# Mutations in an antibody Fv modelled against a Nocardia immunity protein

The target was immunity protein 8 of a polymorphic toxin system from Nocardia, possibly a single domain of it. The binding site lay across several strands and a neighbouring helix, where exposed aromatic side chains were bordered by mostly acidic residues.

Target sequence: MNIDVALTVRGLANEREWVGTTDLLVEVFEDERLENEVFVWMGETEDGLFVRAESDYPVIFSGFFRWSAAFEDRLTRRVTALVPHARVAFDWGYPDEE

Starting Fv: VH: EVQLVQSGAEVKKPGESLKISCKGSGYKFTFSSIGWVRQMPGKGLEWMGIIFPYNSKTRYSPSFQGQVTISADKSISTAYLQWSSLKASDTAMYYCARADQGTEDPRILAYWGQGTLVTVSS VL: QSVLTQPPSVSGAPGQRVTISCTGSSSNIGAGYDVHWYQQLPGTAPKLLIYGNNERASGVPDRFSGSKSGTSASLAITGLQSEDEADYYCQSIGEIRSTGVFGGGTKLTVL

The predicted pose of the binder on its target:
């Protein structure tokens, strides 16, 4: 199954939280063996600092929905343990569907 | 006020190297990305690539991968576009641009430099 | 696959309404990715006009509007004025997703 990997961590208040969250996402995708597929990048809006993880190309998964349910839960817990006020949003893309 | 100020026009010969610049001011340079856009004479806009100056991470559109180098020096709030060996087909206007703070999408180019005209001829 | 197709030119008289189409594919607009629009007046840098399909950039009059449906997007300009004569570009997600791709551009002539 081809998946566009996409997620955003929002509500980061300062550079320390921003860098810490960036490092956490890099570590998480290394642990999933997706470090070559997923690009972690960072930015700022009027609403605060954010970090985004996004695949350059669709990633091939076997059993995506089981994996993603566990991944979302684990990532959200790790992010909020690091930055309690952070908000995690997942926007997976499904390019095989219409 | 956000400003992107580009280096001046260049006239070069095929085979010469070139590095043009884009200096950002009015915002924290390392908190945003810089995109580069080419416009050949009488033609449309072409997305070349993007850099995130905080860690110098870059991505190129496929037709520009290996053709140019995008870099940044965050100590002077400046991004660069660079050729090791210019071709006549590199004759174009080159823009740098960045997203507005009102959006999370670096592909939304809200602030534009004035452009740098590069002319490559024998 | 990531090519966005625009008509090369459109024209209209002052006060009329025109639309500019932007046709993509199932891998960009059809996959739900946003479309943005830029105006380029002669001899100037491009200017962001519409982002996120239908949001006007700061200072853009409400006679400019955008929409998206299926694999296509549309820029509508009502109450045409002579200063609207420019090139218009749509833009969506690039093949490398941290980058974009532009349409071929549309020259608007005000008659």
């Amino acid at each position: 199954m081809n998946i566009d990997v996409a997620l955003t961590v929002r509500g980061l208040a300062n550079e320390r939280e921003w860098v810490g969250t960036t490092d956490l996402l890099v570590e998480v995708f290394e642990d999933e063996r997706l470090e070559n597929e997923v690009f972690v990048w960072m930015g700022e809006t009027e609403d605060g600092l954010f970090v985004r993880a996004e695949s350059d190309y669709p990633v091939i998964f076997s059993g995506f929905f089981r994996w993603s349910a566990a991944f979302e839960d684990r990532l959200t817990r790790r992010v909020t343990a690091l930055v309690p006020h952070a908000r995690v949003a997942f926007d997976w893309g499904y390019p095989d569907e219409e | 006020e956000v400003q992107l100020v580009q280096s001046g026009a260049e006239v070069k010969k095929p085979g010469e190297s070139l590095k043009i610049s884009c200096k950002g001011s009015g915002y924290k340079f390392t908190f945003s990305s810089i995109g580069w856009v080419r416009q050949m004479p009488g033609k449309g806009l072409e997305w070349m690539g993007i850099i995130f100056p905080y860690n110098s991470k870059t991505r190129y559109s496929p037709s520009f991968q290996g053709q140019v180098t995008i870099s940044a020096d965050k100590s002077i709030s400046t991004a660069y576009l660079q050729w090791s060996s210019l071709k006549a087909s590199d004759t174009a206007m080159y823009y740098c641009a960045r997203a507005d703070q009102g959006t999370e999408d670096p592909r939304i180019l809200a602030y534009w430099g004035q452009g740098t005209l590069v002319t490559v001829s024998s | 696959q990531s090519v966005l197709t625009q008509p090369p030119s459109v024209s209209g008289a002052p006060g009329q309404r025109v639309t500019i189409s932007c046709t993509g594919s199932s891998s960009n607009i059809g996959a739900g990715y946003d479309v943005h629009w830029y105006q380029q007046l002669p001899g100037t840098a491009p200017k962001l006009l519409i982002y996120g399909n239908n949001e006007r950039a700061s200072g853009v009059p409400d006679r400019f509007s955008g929409s998206k449906s299926g694999t296509s997007a549309s820029l509508a300009i009502t109450g045409l004025q002579s200063e609207d004569e420019a090139d218009y570009y749509c833009q969506s997600i690039g093949e490398i997703r941290s980058t974009g791709v532009f349409g071929g551009g549309t020259k608007l002539t005000v008659l």

Heavy and light chain residues carry the prefixes H: and L:, and unprefixed residues belong to the target. Numbering is sequential along each chain and follows no antibody scheme. All structures and effects on binding were predicted by a computational model, and none was measured. At each step a script mutated the working design, meaning the best design found up to then.

## Step 1: H:Arg59 to Lys and H:Thr103 to Tyr

H:Arg59, changed to Lys, had rested on Phe39 and formed a salt bridge with Asp56, while H:Thr103, changed to Tyr, had grazed Glu44 and Thr45. The variant was predicted to bind worse and was discarded. Lysine kept the bridge and hydrogen-bonded to the Asn36 backbone, and the tyrosine stayed peripheral. H:Phe31 and H:Gln101 lost contacts with Glu44, which may have outweighed the gains.

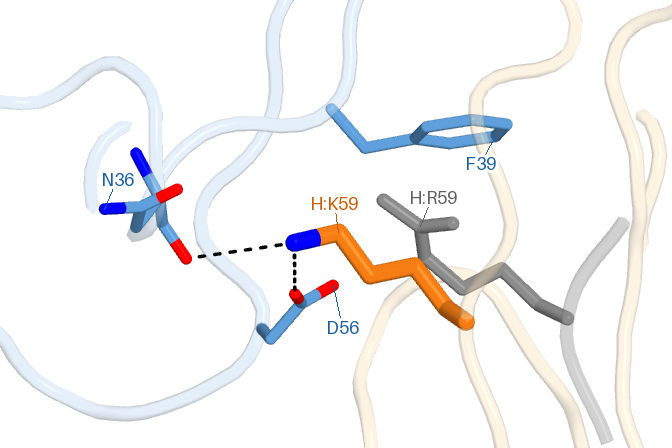
H:Arg59 to Lys (old side chain gray, new orange) beside target residues Asn36, Phe39 and Asp56 (blue). In every panel, a dashed line is a polar contact in that particular model; a bond that most other predictions lack is treated as absent in the text.

## Step 2: H:Gln101 to Met and H:Arg107 to Thr

Met replaced H:Gln101, which had hydrogen-bonded to Glu44 and the Glu46 backbone, and Thr replaced H:Arg107, which had paired with Glu54 close to the like-charged Arg52. This design was predicted to bind worse and was dropped. Methionine merely lay against Glu44, and threonine made no stable contact. Losing the polar interactions probably cost more than relieving the repulsion gained.

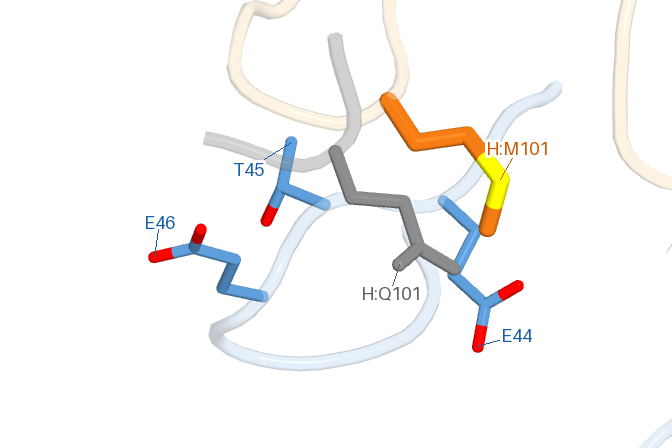
H:Gln101 to Met, with Glu44, Thr45 and Glu46.

## Step 3: L:Glu95 to Ala and L:Arg97 to Tyr

L:Glu95, loosely touching Asp56 and Tyr57, became Ala, and L:Arg97, salt-bridged to Asp4 and lying against Glu54 and Asp56, became Tyr. Predicted to bind worse, the pair was not kept. The Fv shifted on the target, with the tyrosine against Tyr57. The missing Asp4 bridge was a plausible cause, although neither mutation was tested alone.

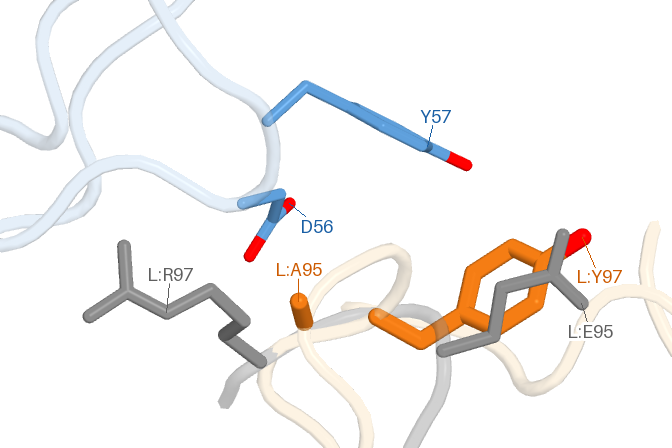
L:Arg97 to Tyr and L:Glu95 to Ala near Asp56 and Tyr57, with the old binder superposed on the new pose.

## Step 4: H:Phe31 to Tyr

H:Phe31, nestled among Glu15, Trp18, Glu44 and Leu49, was mutated to Tyr. The mutant was predicted to bind better and became the working design. The ring stayed against Trp18, Glu44 and Leu49, a backbone hydrogen bond formed with Glu44, and H:Tyr54 took over the Glu15 contact. Because a backbone bond does not involve the added hydroxyl, the benefit may have come from a small reseating of the loop.

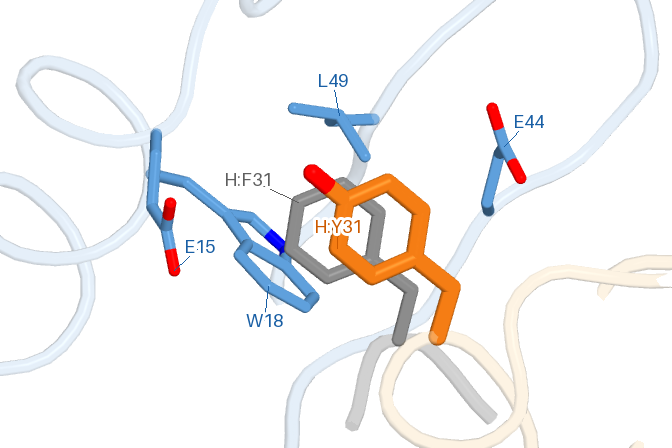
H:Phe31 to Tyr among Glu15, Trp18, Glu44 and Leu49.

## Step 5: H:Glu104 to Asp

H:Glu104, which formed a salt bridge with Arg10 and lay across Thr45 and Phe50, was shortened to Asp. The result was predicted to bind worse, so glutamate stayed. Aspartate retained the bridge and the Phe50 contact but no longer fitted closely against Arg10 or Thr45, suggesting that length mattered as well as charge.

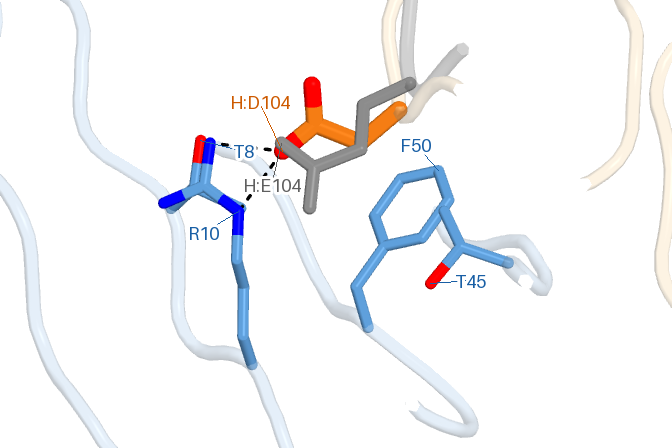
H:Glu104 to Asp, with Thr8, Arg10, Thr45 and Phe50.

## Step 6: H:Glu104 to Val and L:Arg97 to Glu

Val replaced H:Glu104, the partner of Arg10, and Glu replaced L:Arg97, the partner of Asp4. The combination was predicted to bind far worse and was rejected. The Fv could not be placed reliably, so its new contacts were unknown. Removing both salt bridges while bringing an acid toward an acidic patch was the likely reason.

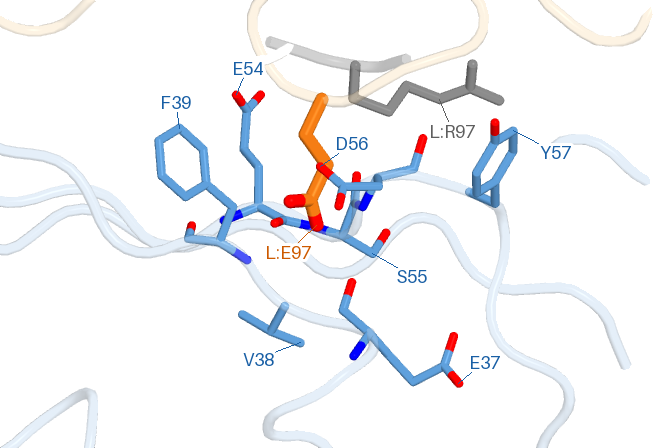
L:Arg97 to Glu near Phe39, Glu54, Asp56 and Tyr57, with the variant superposed on the earlier pose.

## Step 7: H:Tyr54 to Arg and L:Ser27 to Arg

Both H:Tyr54 and L:Ser27 became Arg. The tyrosine had hydrogen-bonded to Glu15 and covered Trp18, Val19 and Met42, whereas the serine had no lasting contact. The variant was predicted to bind far worse and was set aside. H:Arg54 gained a salt bridge with Glu15 but left Trp18 and Val19, and L:Arg27 remained free. A charge pair apparently could not replace aromatic packing on this hydrophobic patch.

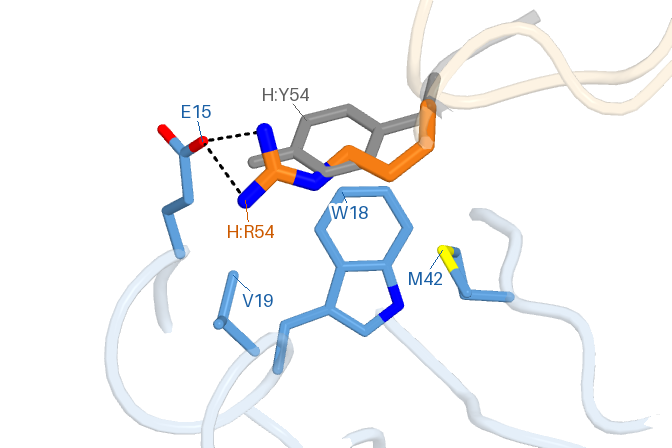
H:Tyr54 to Arg, with Glu15, Trp18, Val19 and Met42.

## Step 8: L:Gly30 to Lys and L:Ser98 to Gly

L:Gly30, clear of the target, became Lys, and L:Ser98, against Phe39, became Gly. The Fv was predicted to bind about as well as before, and neither mutation was retained. The lysine found no partner and the glycine only brushed Asp56, implying that the serine's contact contributed little.

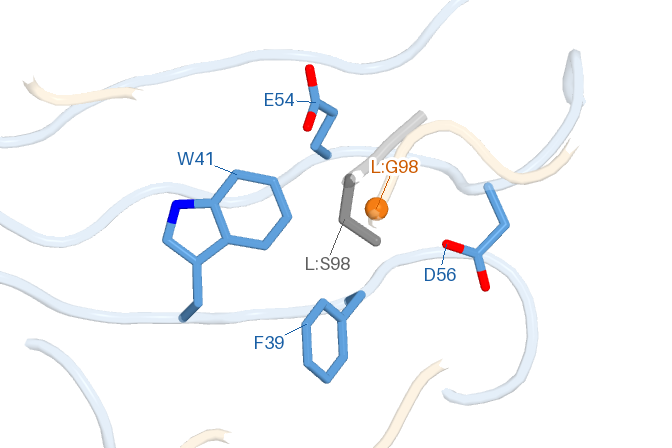
L:Ser98 to Gly near Phe39, Trp41, Glu54 and Asp56.

## Step 9: H:Phe52 to Lys

Lys replaced H:Phe52, which had sat against the rings of Phe39 and Trp41. With this single mutation the Fv was predicted to bind far worse, and phenylalanine was kept. No reliable binding arrangement emerged. Lysine presumably both removed aromatic packing and put a charge where burial would be costly.

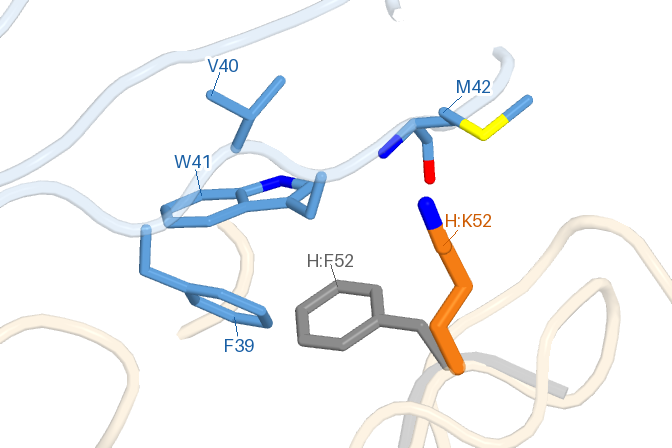
H:Phe52 to Lys beside Phe39, Val40, Trp41 and Met42, with the variant superposed on the earlier pose.

## Step 10: L:Gly30 to Ala

L:Gly30, which had no persistent target contact, was changed to Ala. The mutant was predicted to bind about equally well and was not adopted. Alanine, like lysine earlier, stayed off the target. H:Tyr54 lost its hydrogen bond to Glu15, so that bond appeared dispensable.

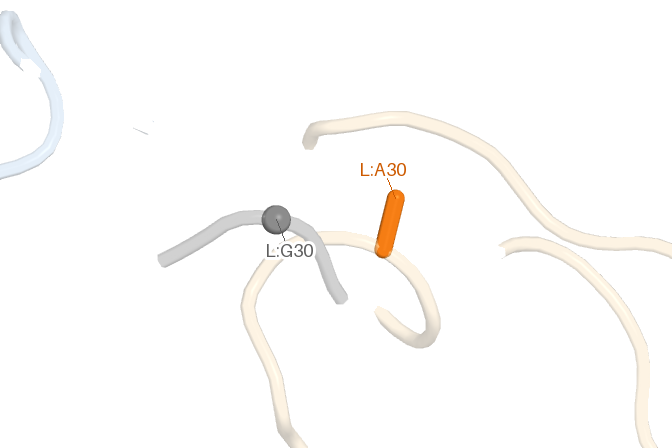
L:Gly30 to Ala, with no target residue near enough to be drawn.

## Step 11: L:Ile96 to Asn

L:Ile96, which leaned on Asp56 and Tyr57, was mutated to Asn. This version was predicted to bind worse and was discarded. Asparagine kept only the Tyr57 contact, although L:Ser98 gained a hydrogen bond to Asp56. A branched hydrophobic side chain probably covered this target loop better than a polar amide did.

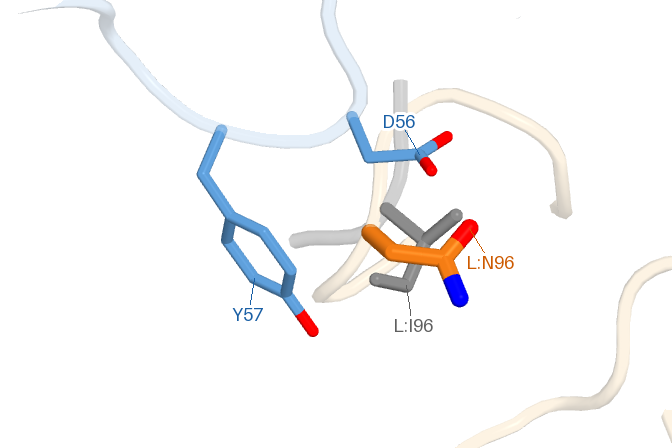
L:Ile96 to Asn beside Asp56 and Tyr57.

## Step 12: H:Tyr54 to Asp and L:Ser26 to Arg

Asp replaced H:Tyr54, which had contacted Glu15, Trp18, Val19 and Met42, and Arg replaced L:Ser26, which had skimmed Glu98. The design was predicted to bind far worse and was dropped. Aspartate scarcely reached Met42, and the arginine remained marginal. As in step 7, uncovering the hydrophobic patch was the likelier cause, perhaps compounded here by repulsion from Glu15.

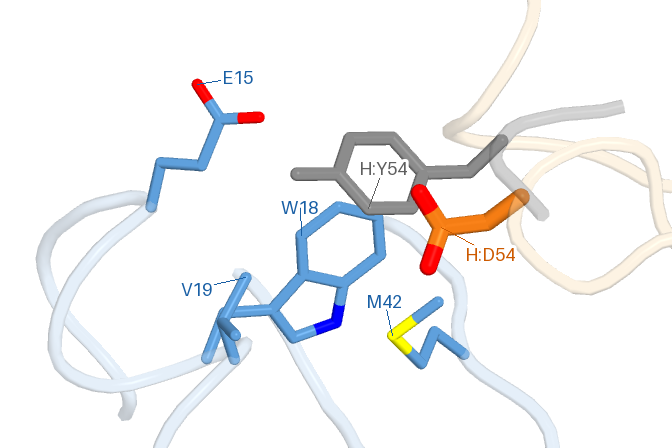
H:Tyr54 to Asp, with Glu15, Trp18, Val19 and Met42.

## Step 13: H:Glu104 to Tyr

H:Glu104, paired with Arg10 and touching Thr45 and Phe50, was changed to Tyr. The Fv was predicted to bind worse, leaving the working design unchanged. Tyrosine kept these neighbours and also reached Thr8, but offered Arg10 a hydrogen bond in place of a salt bridge. Broader contact seemingly did not compensate for the lost charge.

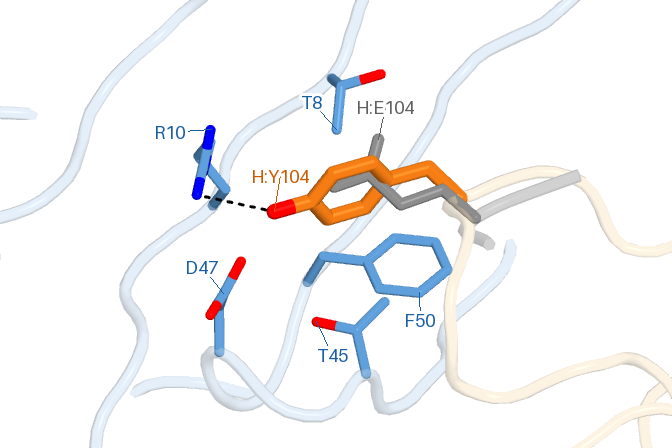
H:Glu104 to Tyr among Thr8, Arg10, Thr45, Asp47 and Phe50.

## Step 14: H:Arg59 to Gly

Gly replaced H:Arg59, which had lain on Phe39 and paired with Asp56. Predicted to bind worse, the mutant was rejected. Glycine made no stable contact, and H:Tyr54 slipped from Glu15 and Trp18 toward Thr22. New hydrogen bonding from L:Ser98 to Asp56 apparently could not make up for the arginine's packing and charge.

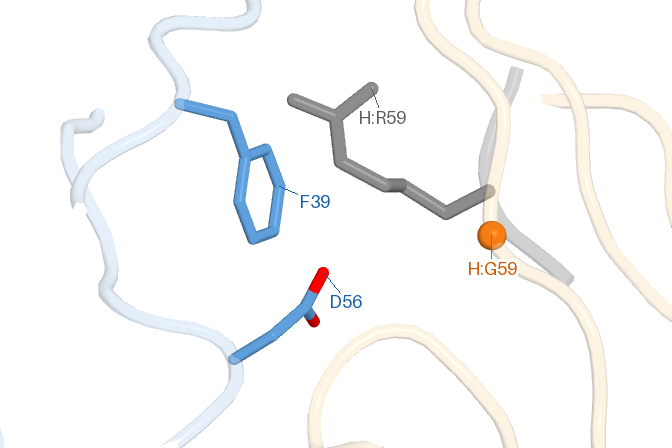
H:Arg59 to Gly beside Phe39 and Asp56.

## Step 15: L:Tyr33 to His

L:Tyr33, hydrogen-bonded to Asp4, was mutated to His. The variant was predicted to bind much as the working design did and was not carried forward. Histidine did not engage the target. The lost bond seemed to matter little, perhaps because L:Arg97 still paired with Asp4.

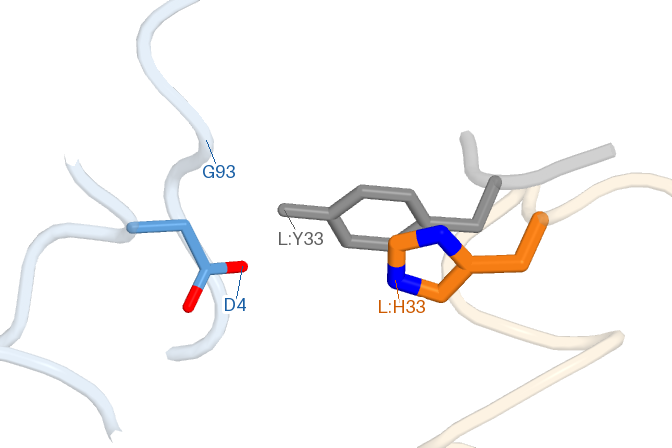
L:Tyr33 to His, with Asp4 and Gly93.

## Step 16: H:Gln101 to Lys and H:Ile108 to Val

H:Gln101, which touched Thr45 and hydrogen-bonded to Glu44 and the Glu46 backbone, became Lys, while H:Ile108, without a target partner, became Val. The pair was predicted to bind better, and both mutations entered the working design. Lysine ran along Glu44, Thr45 and Glu46, kept the backbone bond and formed a salt bridge with Glu44. Valine stayed off the target, so a positive charge on this acidic stretch was the probable benefit.

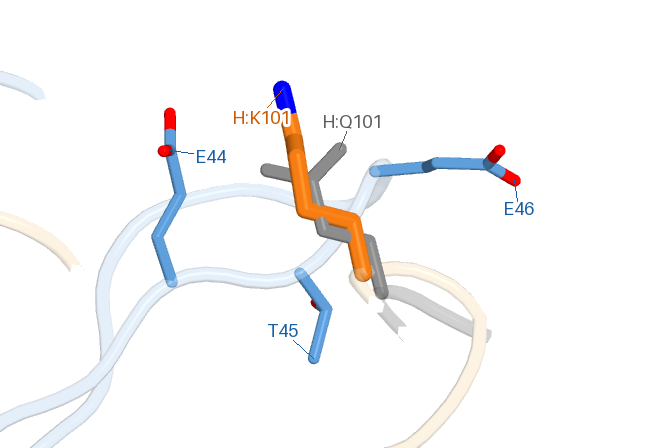
H:Gln101 to Lys alongside Glu44, Thr45 and Glu46.

## Step 17: H:Lys101 to Gln

H:Lys101, salt-bridged to Glu44, was returned to Gln while H:Val108 remained. The revertant was predicted to bind worse, so lysine stayed. Glutamine hydrogen-bonded to Glu44 and the Glu46 backbone but lacked the bridge and the close packing. This comparison isolated the lysine's contribution and supported the charge explanation.

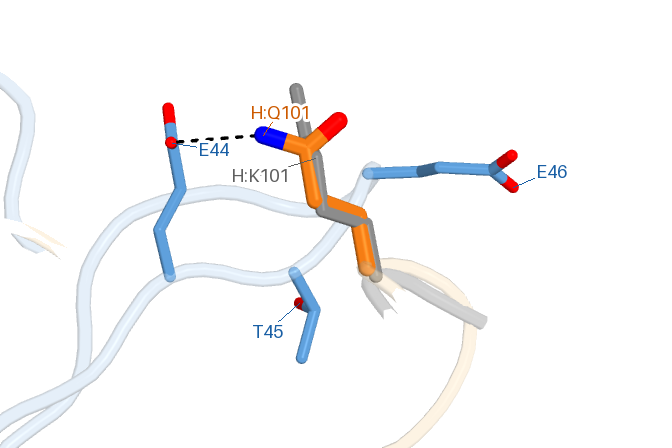
H:Lys101 to Gln alongside Glu44, Thr45 and Glu46.

## Step 18: H:Ser33 to Leu and H:Gly102 to Ser

Leu replaced H:Ser33 and Ser replaced H:Gly102, neither of which had consistently touched the target. The new design was predicted to bind better, and both mutations were kept. Leucine reached Phe39 and Trp41, whereas H:Ser102 found no partner. H:Tyr31 moved from Glu44 and Leu49 toward Val19 and hydrogen-bonded to Glu15. Fuller coverage of the aromatic surface was a likely reason, although the mutations were not separated.

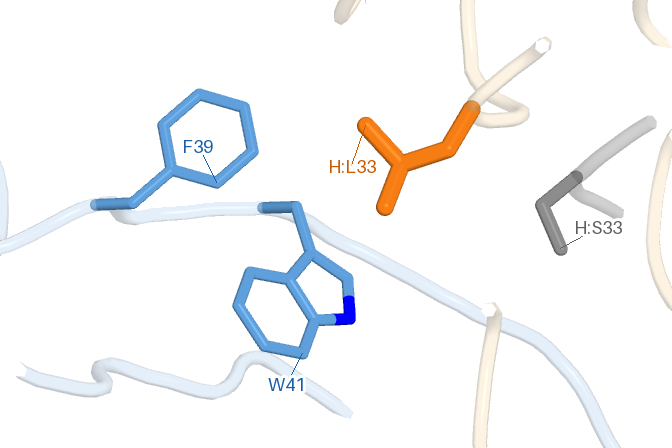
H:Ser33 to Leu beside Phe39 and Trp41.

## The resulting design and what the predictions favoured

The best design combined H:Phe31 to Tyr, H:Ser33 to Leu, H:Gln101 to Lys, H:Gly102 to Ser and H:Ile108 to Val. It was predicted to bind far better than the starting Fv, with a confidently modelled interface.

Final Fv: VH: EVQLVQSGAEVKKPGESLKISCKGSGYKFTYSLIGWVRQMPGKGLEWMGIIFPYNSKTRYSPSFQGQVTISADKSISTAYLQWSSLKASDTAMYYCARADKSTEDPRVLAYWGQGTLVTVSS VL: QSVLTQPPSVSGAPGQRVTISCTGSSSNIGAGYDVHWYQQLPGTAPKLLIYGNNERASGVPDRFSGSKSGTSASLAITGLQSEDEADYYCQSIGEIRSTGVFGGGTKLTVL

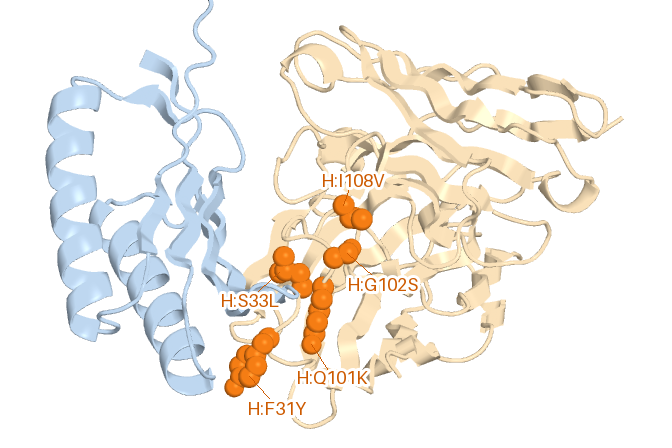
The final complex, with the target pale blue, the binder pale orange and side chains that differ from the start as orange spheres.

The predictions favoured hydrophobic coverage of the centre of the site. Aromatic H:Phe52 and aliphatic H:Leu33 lay on Phe39 and Trp41, with H:Pro106 also against Trp41. H:Tyr31 and H:Tyr54 covered Val19 and Met42 while hydrogen-bonding to Glu15 and Asp23, respectively.

Around this centre, they favoured long side chains of complementary charge: H:Lys101 for Glu44, H:Glu104 for Arg10 and H:Arg59 for Asp56. The pairings of H:Arg107 with Glu54 and L:Arg97 with Asp4 fitted the pattern but were altered only in double mutants. At L:96, hydrophobic Ile was preferred to Asn, whereas the changes tried at L:30, L:33 and L:98 made little difference.

The changes to avoid, according to the predictions, were above all replacing the aromatic ring at H:52 or H:54 with a charged residue and disrupting the Arg10 and Asp4 salt bridges together. Shortening or neutralising the partner of Arg10 was also disfavoured, even when the replacement touched more of the target.